Editing a minibinder against ATP synthase subunit delta

The target is ATP synthase subunit delta from Bacteroidota: MSVTRIASRYAKSLIDLAQEQKKLERVKEDVDAFVQLIKVRDFYLFIKSPIVSADKKKNVFHKLFDGKFDVMTTAFLDILVRKGREAYLPEIAKEFMVQYKIIKHISTVKLTTAVPVGAELVELIRKRLEDSAITDEHVEIMTEVDPDIKGGYKLEIDDKLIDASLSYKVERLRSEFEKNLYVSQIIAH

The starting design is a minibinder of 64 residues: SFEEKLASIFLRLLRVLMAEGASLESLELLFSIFREKMIGSKQFEYFVEEYKKIKKEFLERSKQ

A model of the two together, with the target as the first chain:
């Protein structure tokens, strides 16, 4: 069985249990914190290590998360360590977040621009995307600055790239906000 | 808040890494990375002050 299929099954199991117990948002918050922690290389390697004993991994997880994670989340970590499946935790946590966003109808949009954009413009774009057929009901925008981009800006929706130079929907947005000088300055090419 | 939860867990992680033999250089690097993410948060000063305590504990241990 592939790593992806294993991770998906464990992620679904946790989501299903959390939904049943009406703890989905709390468990999601815990998993999100875990995703941030696995960005620390020493912690990631600790989880993946075949040399570190199961008892030690369990003890460290309790030292880190007791009083901070819900008991359902810590129990899930204990189960994975007991089954020797904790090495999949980075993949399980990422898959949990993917499945969570599907359930909550959240599209993730990355906006890459040559210069920083103001919060007012970001909010305008978010609302237009939410009203469109391109995204799901709710939109989370992440911004990034890349001075070297072609075409003035780049949109990626759930990791799908939309090239602004070819998108007629971007031209409609530009047309609708032509009187807004700030928006015109951002979208101009 | 999520920022409070994450900062608290990260400080616990630094203490665990110290107990596992991580160098002061490694702890400083990890702190500097997370510090940059904390700039502007309500918890920034708390996070910095708690790290100073961890560093002091590290230096006291290294006397042995």
């Amino acid at each position: 069985m592939s790593v992806t299929r294993i991770a998906s099954r464990y992620a679904k199991s946790l989501i299903d249990l959390a939904q049943e117990q009406k703890k989905l948002e709390r468990v999601k918050e815990d998993v999100d914190a875990f995703v941030q922690l696995i960005k620390v290389r020493d912690f990631y390697l600790f989880i993946k290590s075949p040399i570190v004993s199961a008892d030690k991994k369990k003890n460290v997880f309790h030292k880190l998360f007791d009083g901070k994670f819900d008991v359902m989340t810590t129990a899930f970590l204990d189960i994975l360590v007991r089954k020797g499946r904790e090495a999949y935790l980075p993949e399980i946590a990422k898959e949990f977040m993917v499945q969570y966003k599907i359930i909550k109808h959240i599209s993730t949009v990355k906006l890459t621009t040559a210069v920083p954009v103001g919060a007012e413009l970001v909010e305008l774009i978010r609302k237009r995307l939410e009203d469109s057929a391109i995204t799901d009901e709710h939109v989370e925008i992440m911004t990034e600055v890349d001075p070297d981009i072609k075409g003035g800006y780049k949109l990626e929706i759930d990791d799908k790239l939309i090239d602004a130079s070819l998108s007629y929907k971007v031209e409609r947005l530009r047309s609708e906000f032509e009187k807004n000088l700030y928006v015109s300055q951002i979208i101009a090419h | 808040s999520f920022e409070e939860k994450l900062a608290s867990i990260f400080l616990r992680l630094l203490r665990v890494l110290m107990a596992e033999g991580a160098s002061l250089e490694s702890l400083e690097l990890l702190f500097s990375i997370f510090r940059e993410k904390m700039i502007g948060s309500k918890q920034f000063e708390y996070f910095v002050e708690e790290y100073k305590k961890i560093k002091k504990e590290f230096l006291e241990r290294s006397k042995q």

The site on the target is mostly helical. It has a hydrophobic middle made of Ala33, Leu37, Val40, Phe43, Val60, Leu64, Phe65 and Phe69. Around these lie polar target residues, including Gln36, the acids Glu29, Asp30, Asp32 and Asp42, and the bases Lys56, Lys63 and Lys68. The starting binder meets this surface mainly with its first helix.

All structures and binding outcomes here come from computation, and none has been measured. Each mutant is compared with the parent sequence, meaning the best design up to that point.

The edit I9V shortens Ile9 in the binder's first helix, which rests against the target's Leu37, Phe65, Lys68 and Phe69. Does this mutant gain or lose predicted affinity?

Result: Neither; predicted affinity is about the same, and the parent sequence keeps isoleucine. Valine no longer reaches the target's Phe69 but retains the other partners, which seems to be enough.

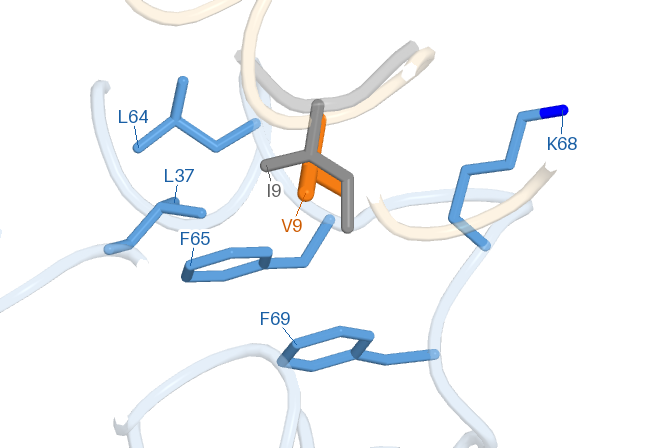
I9V beside target Leu37, Phe65, Lys68 and Phe69, with the old side chain in gray, the new one in orange and target residues in blue. These views use one predicted model apiece and draw its polar contacts as dashes; the text follows the consensus of the predictions, so the two can differ.

Binder Arg12 hydrogen-bonds to the backbone of the target's Lys63, Leu64 and Asp66, and lies against Leu64 and the similarly charged Lys68. If R12Q were made, would modelled binding suffer?

Result: Yes, binding is predicted to suffer, so arginine stays. The mutant cannot be placed reliably on the target. Glutamine is probably too short to reproduce the backbone hydrogen bonds of arginine.

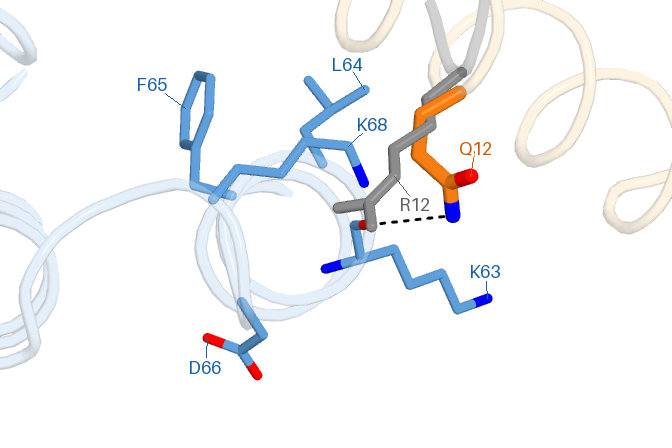
R12Q and the target stretch from Lys63 to Asp66, with Lys68.

Near the start of the first helix, binder Phe2 lays its ring over the target's Glu29, Asp32 and Ala33. Does F2K strengthen the binder's predicted hold?

Result: No, computed binding gets weaker, and the edit is dropped. No dependable bound structure emerges. Although lysine would complement the nearby acids in charge, a broad ring covering this surface may be worth more.

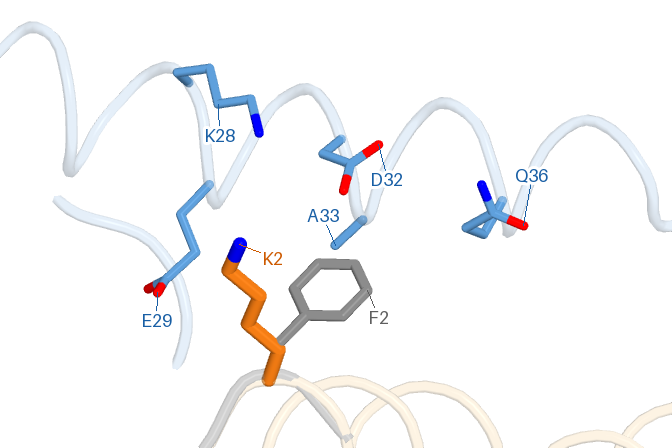
F2K near target Glu29, Asp32 and Ala33.

F10Y adds a hydroxyl to binder Phe10, which only grazes the target's Leu37. Is this mutant expected to gain or lose affinity?

Result: Neither; expected affinity is essentially unchanged, as is the parent sequence. Tyrosine sits more fully against Leu37 of the target, but that contact brings no evident advantage.

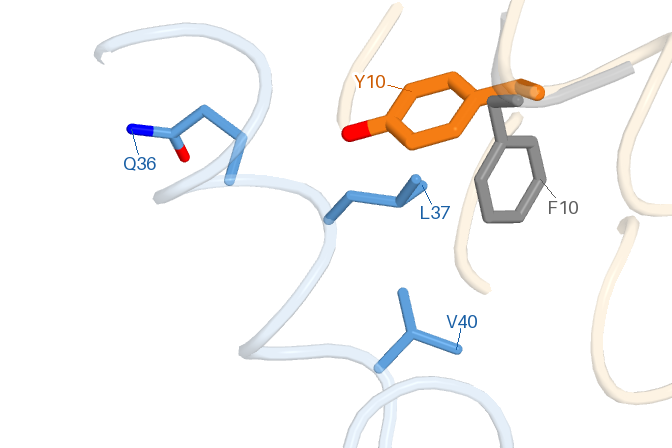
F10Y with target Gln36, Leu37 and Val40.

F10Q replaces the same binder ring, at the fringe of the target's Leu37, with a polar amide. Would predicted binding suffer?

Result: No, it would actually improve, and F10Q enters the parent sequence. Glutamine also just brushes the target's Leu37, so the contacts do not explain the gain. Perhaps this marginal position suits a flexible polar group better than either aromatic ring.

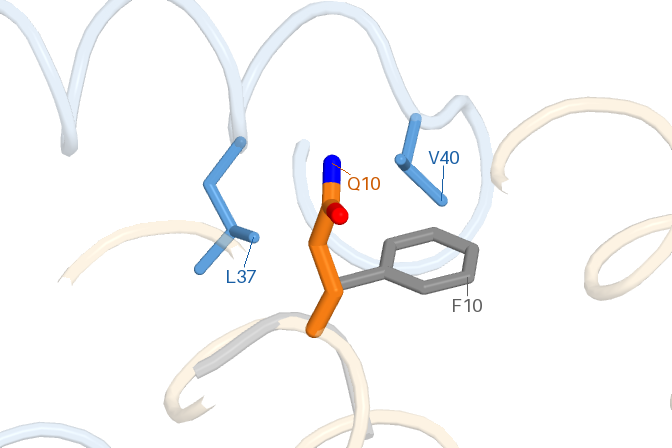
F10Q with target Leu37 and Val40.

Leu29, in the binder's second helix, has no lasting contact with the target. Does L29H strengthen modelled binding?

Result: Yes, modelled binding is stronger, and L29H is carried forward alongside F10Q. Histidine does not engage the target either. Any benefit is presumably indirect, possibly through the way the binder's helices sit together.

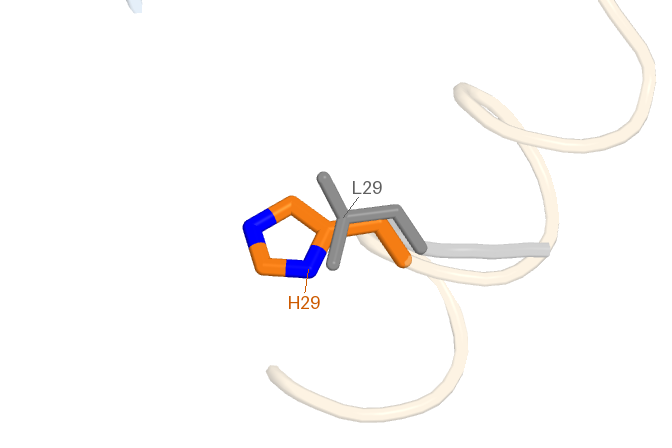
L29H, with no target residue near enough to be drawn.

In this parent sequence, Arg12 hydrogen-bonds to the backbone of target Leu64 and Asp66 and touches Leu64 and Lys68. Does the R12Y mutant gain or lose computed affinity?

Result: It loses a great deal of computed affinity, and arginine is retained. The mutant's position on the target is uncertain. A stiff ring with a hydroxyl is likely a poor substitute for arginine's guanidinium group, which can donate hydrogen bonds to neighboring backbone carbonyls.

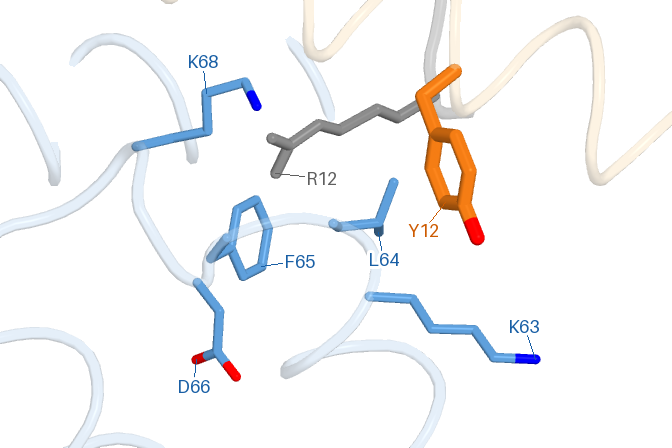
R12Y beside target Lys63, Leu64, Asp66 and Lys68.

Binder Lys5 forms salt bridges with the target's Glu29 and Asp30. It also leans on target Glu29, Lys68 and Phe69, close to the positive charge of Arg26. If K5M were made, would binding be expected to suffer?

Result: No, binding is expected to improve, and K5M joins the parent sequence. Methionine gives up the salt bridges but still fits against target Glu29, Lys68 and Phe69. Exposed salt bridges often contribute little, so nonpolar packing and relief from repulsion by the target's Arg26 may outweigh them.

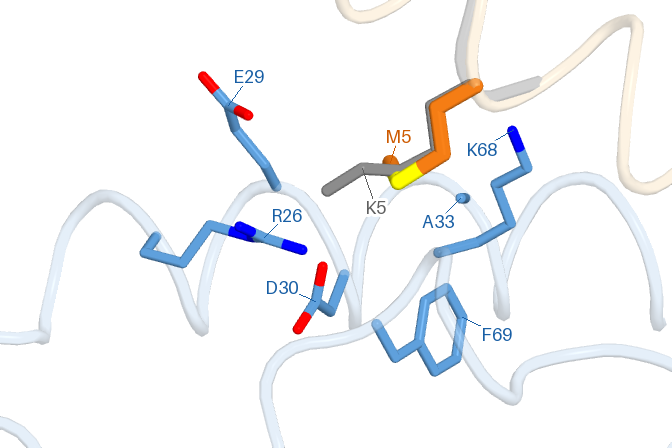
K5M among target Arg26, Glu29, Asp30, Lys68 and Phe69.

Ser23 lies in a binder loop and makes no consistent contact with the target. Does S23P tighten the predicted hold?

Result: No, predicted binding stays roughly where it was, and serine remains. Proline likewise finds no partner on the target, and the loop appears to accept its restricted backbone without benefiting.

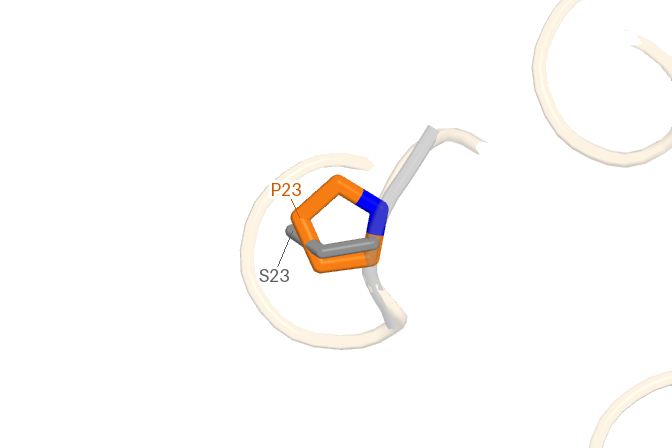
S23P, with no target residue within drawing range.

R12D reverses the charge of binder Arg12, which bonds to the backbone of target Leu64 and Asp66 while sitting next to the positive Lys68. Does the mutant gain or lose modelled affinity?

Result: It loses modelled affinity and is set aside. Aspartate touches the target's Leu64 and makes a salt bridge with Lys68, but the backbone hydrogen bonds are gone. Together with the glutamine and tyrosine mutants, this suggests that those bonds matter more here than matching the neighboring charge.

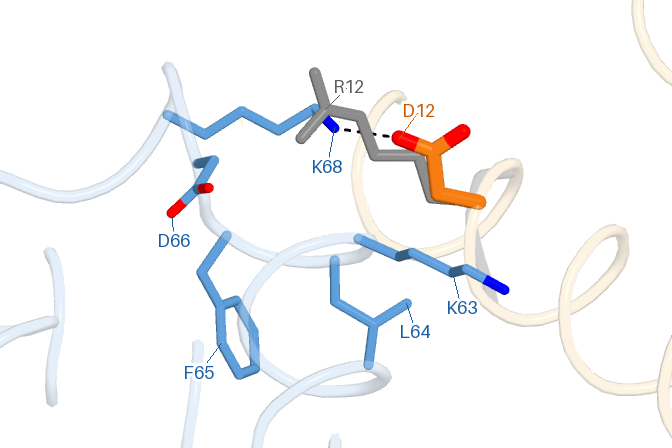
R12D facing target Leu64, Asp66 and Lys68.

One helical turn from Arg12, binder Ser8 rests against the target's Lys68. If S8D were made, would computed binding suffer?

Result: No, computed binding improves, and the parent sequence takes on S8D. Aspartate keeps the contact with target Lys68 and adds a salt bridge to it. An acid probably pays off here because it can pair with the lysine while binder Arg12 stays in place.

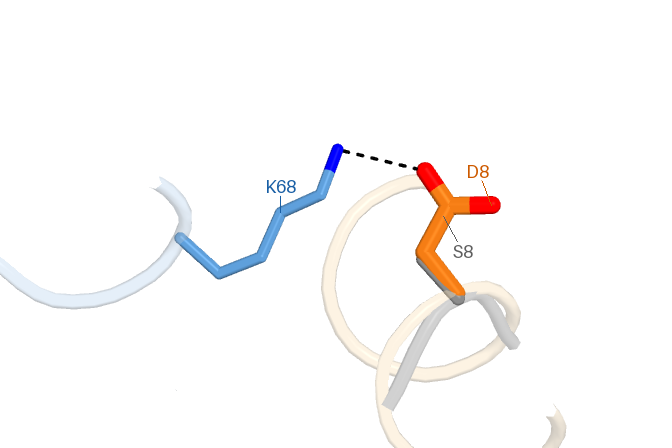
S8D next to target Lys68.

Binder Ala22 is a loop residue with no regular partner on the target. Does A22R strengthen predicted binding?

Result: No, predicted binding is about level, so alanine stays. Arginine reaches the target's Asp42 and forms a salt bridge, and binder Leu17 also comes into contact with Asp42. The cost of ordering a long, well-hydrated side chain may cancel what these contacts offer.

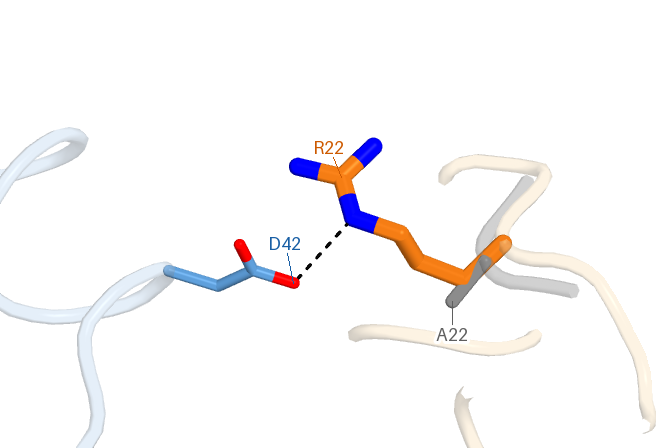
A22R next to target Asp42.

I33V trims Ile33 of the binder's second helix, which has no persistent target contact in the parent sequence. Is affinity predicted to rise or fall?

Result: Neither; predicted affinity is much the same, and the edit is not kept. Valine makes no steady contact either, so removing a methyl group probably changes little at the interface.

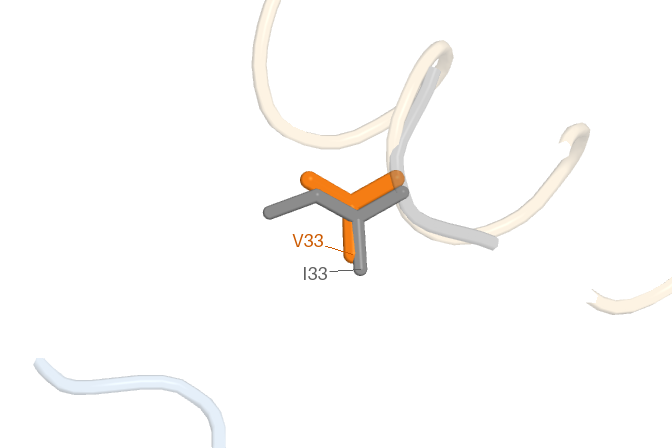
I33V, with no target residue close enough to show.

I9P puts proline in place of binder Ile9, which is nestled among target Leu37, Phe65, Lys68 and Phe69. Would modelled binding suffer?

Result: Yes, modelled binding would suffer badly, and isoleucine stays. No trustworthy bound arrangement is found. Valine was tolerated here, so the likely problem is proline's backbone, which lacks an amide hydrogen and may disrupt the main binding helix.

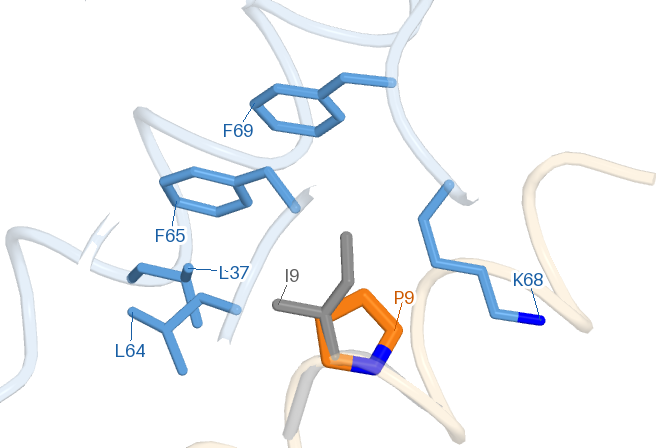
I9P laid onto the earlier design's pose, with target Leu37, Phe65, Lys68 and Phe69.

Further along the first helix, binder Val16 touches the target's Val60 and Lys63. Does V16F strengthen the computed hold on the target?

Result: No, computed binding gets far weaker, and valine is retained. Phenylalanine meets target Phe46 and Val60 but loses Lys63. The contacts alone do not account for so large a drop, though the bulky ring may keep the rest of the helix from seating well.

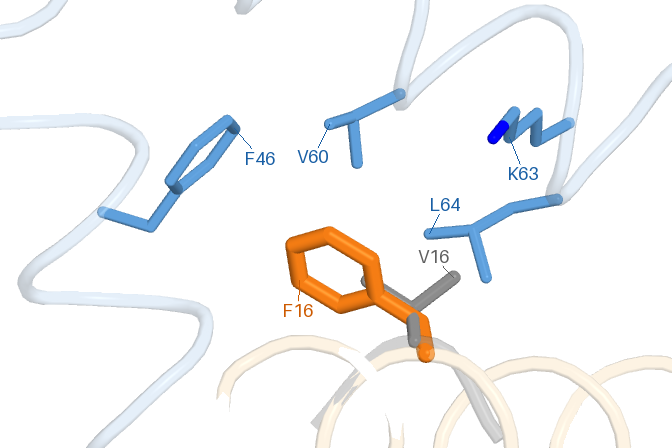
V16F among target Phe46, Val60, Lys63 and Leu64.

Binder Asp8 now lies against the target's Lys68 and forms a salt bridge with it. Does the D8A mutant gain or lose predicted affinity?

Result: It loses predicted affinity, so aspartate stays. Alanine still touches target Lys68 but cannot pair with its charge. Both serine and alanine fare worse than aspartate, which points to the salt bridge as the useful feature.

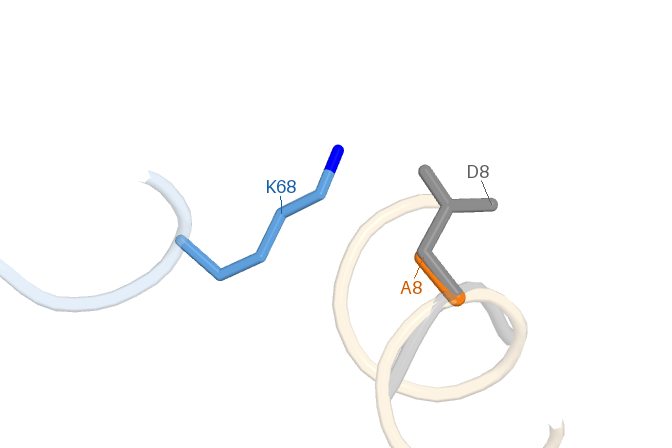
D8A beside target Lys68.

From the second helix, binder Leu30 contacts the target's Val40. If L30A were made, would binding be expected to suffer?

Result: No, it is expected to improve, and L30A goes into the parent sequence. Alanine still touches target Val40. Binder Gln10 gains a hydrogen bond to target Gln36, and binder Ile33 settles against target Lys39 and Val40, while binder Val16 loses touch with target Val60 and Lys63. The smaller side chain may let the second helix move closer and shift the binder on the site.

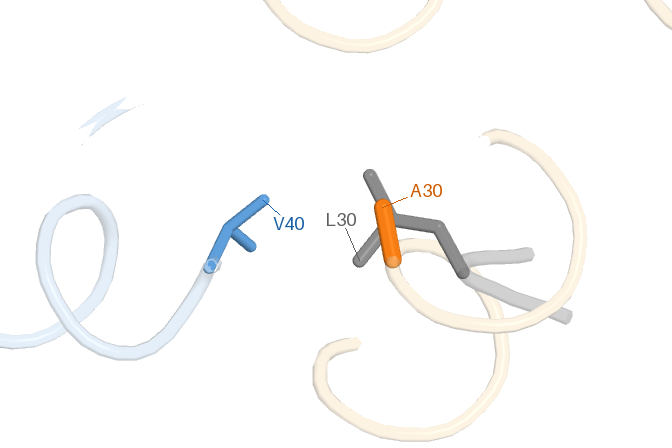
L30A beside target Val40.

Binder Glu20, near the end of the first helix, makes a salt bridge with the target's Lys56. Does E20W strengthen modelled binding?

Result: No, modelled binding stays about where it was, and glutamate is kept. Tryptophan exchanges the salt bridge for contact with target Phe46 and Val60, and binder Ile33 parts from target Val40. The gains and losses appear to balance.

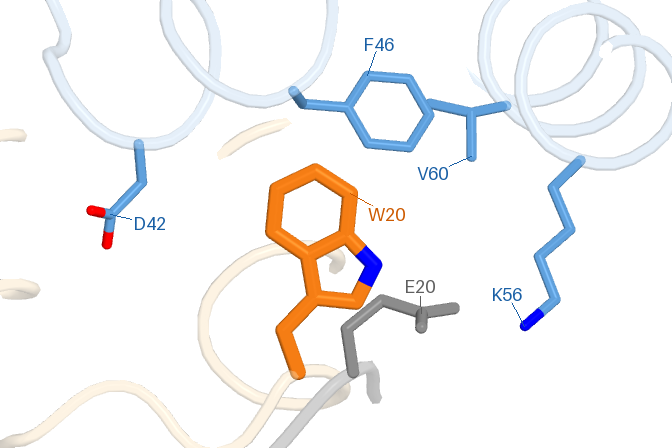
E20W with target Asp42, Phe46, Lys56 and Val60.

The best design overall carries K5M, S8D, F10Q, L29H and L30A, and its modelled interface is a confident one. It is predicted to bind far better than the starting design.

Its sequence is: SFEEMLADIQLRLLRVLMAEGASLESLEHAFSIFREKMIGSKQFEYFVEEYKKIKKEFLERSKQ

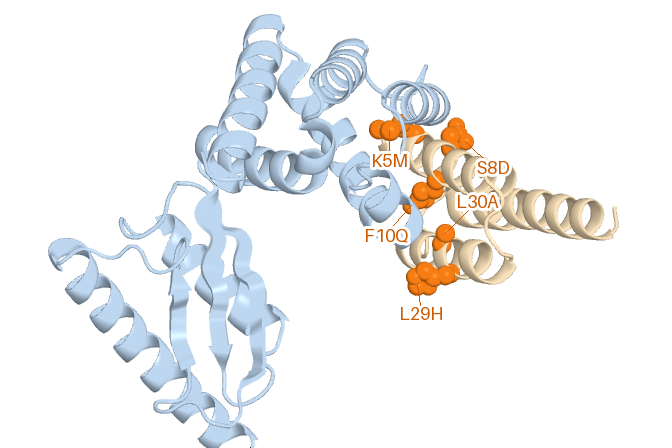
The whole final complex, with the target in pale blue, the binder in pale orange and side chains that differ from the start as orange spheres.

What does this target want from a binder? The predictions favor an unbroken helix that presents nonpolar side chains to the site. Binder Ile9 and Leu13 together cover target Leu37, Val40, Phe43, Leu64, Phe65 and Phe69, and valine is acceptable at position 9. Binder Phe2, Met5 and Leu6 extend this face along the target helix from Glu29 to Gln36. Despite the acids there, phenylalanine at position 2 and methionine at position 5 are each favored over lysine.

Among the binder's polar residues, the predictions favor arginine at position 12 to bond with the target backbone, and aspartate at position 8 to pair with target Lys68. Glutamine is preferred at position 10, where it ends up bonding to target Gln36. On the second helix they favor a small residue at position 30, with binder Ile33, Phe34 and Lys37 meeting the target between Gln36 and Val40. Histidine at binder position 29 is also favored, for reasons the contacts do not reveal.

The changes the predictions argue against most strongly are proline at binder position 9 and a bulky ring at position 12 or 16. Glutamine or aspartate at position 12 also costs predicted affinity, as does removing the charge at position 8. New contacts at the edge of the site, from arginine at position 22 or tryptophan at position 20, bring no clear predicted gain.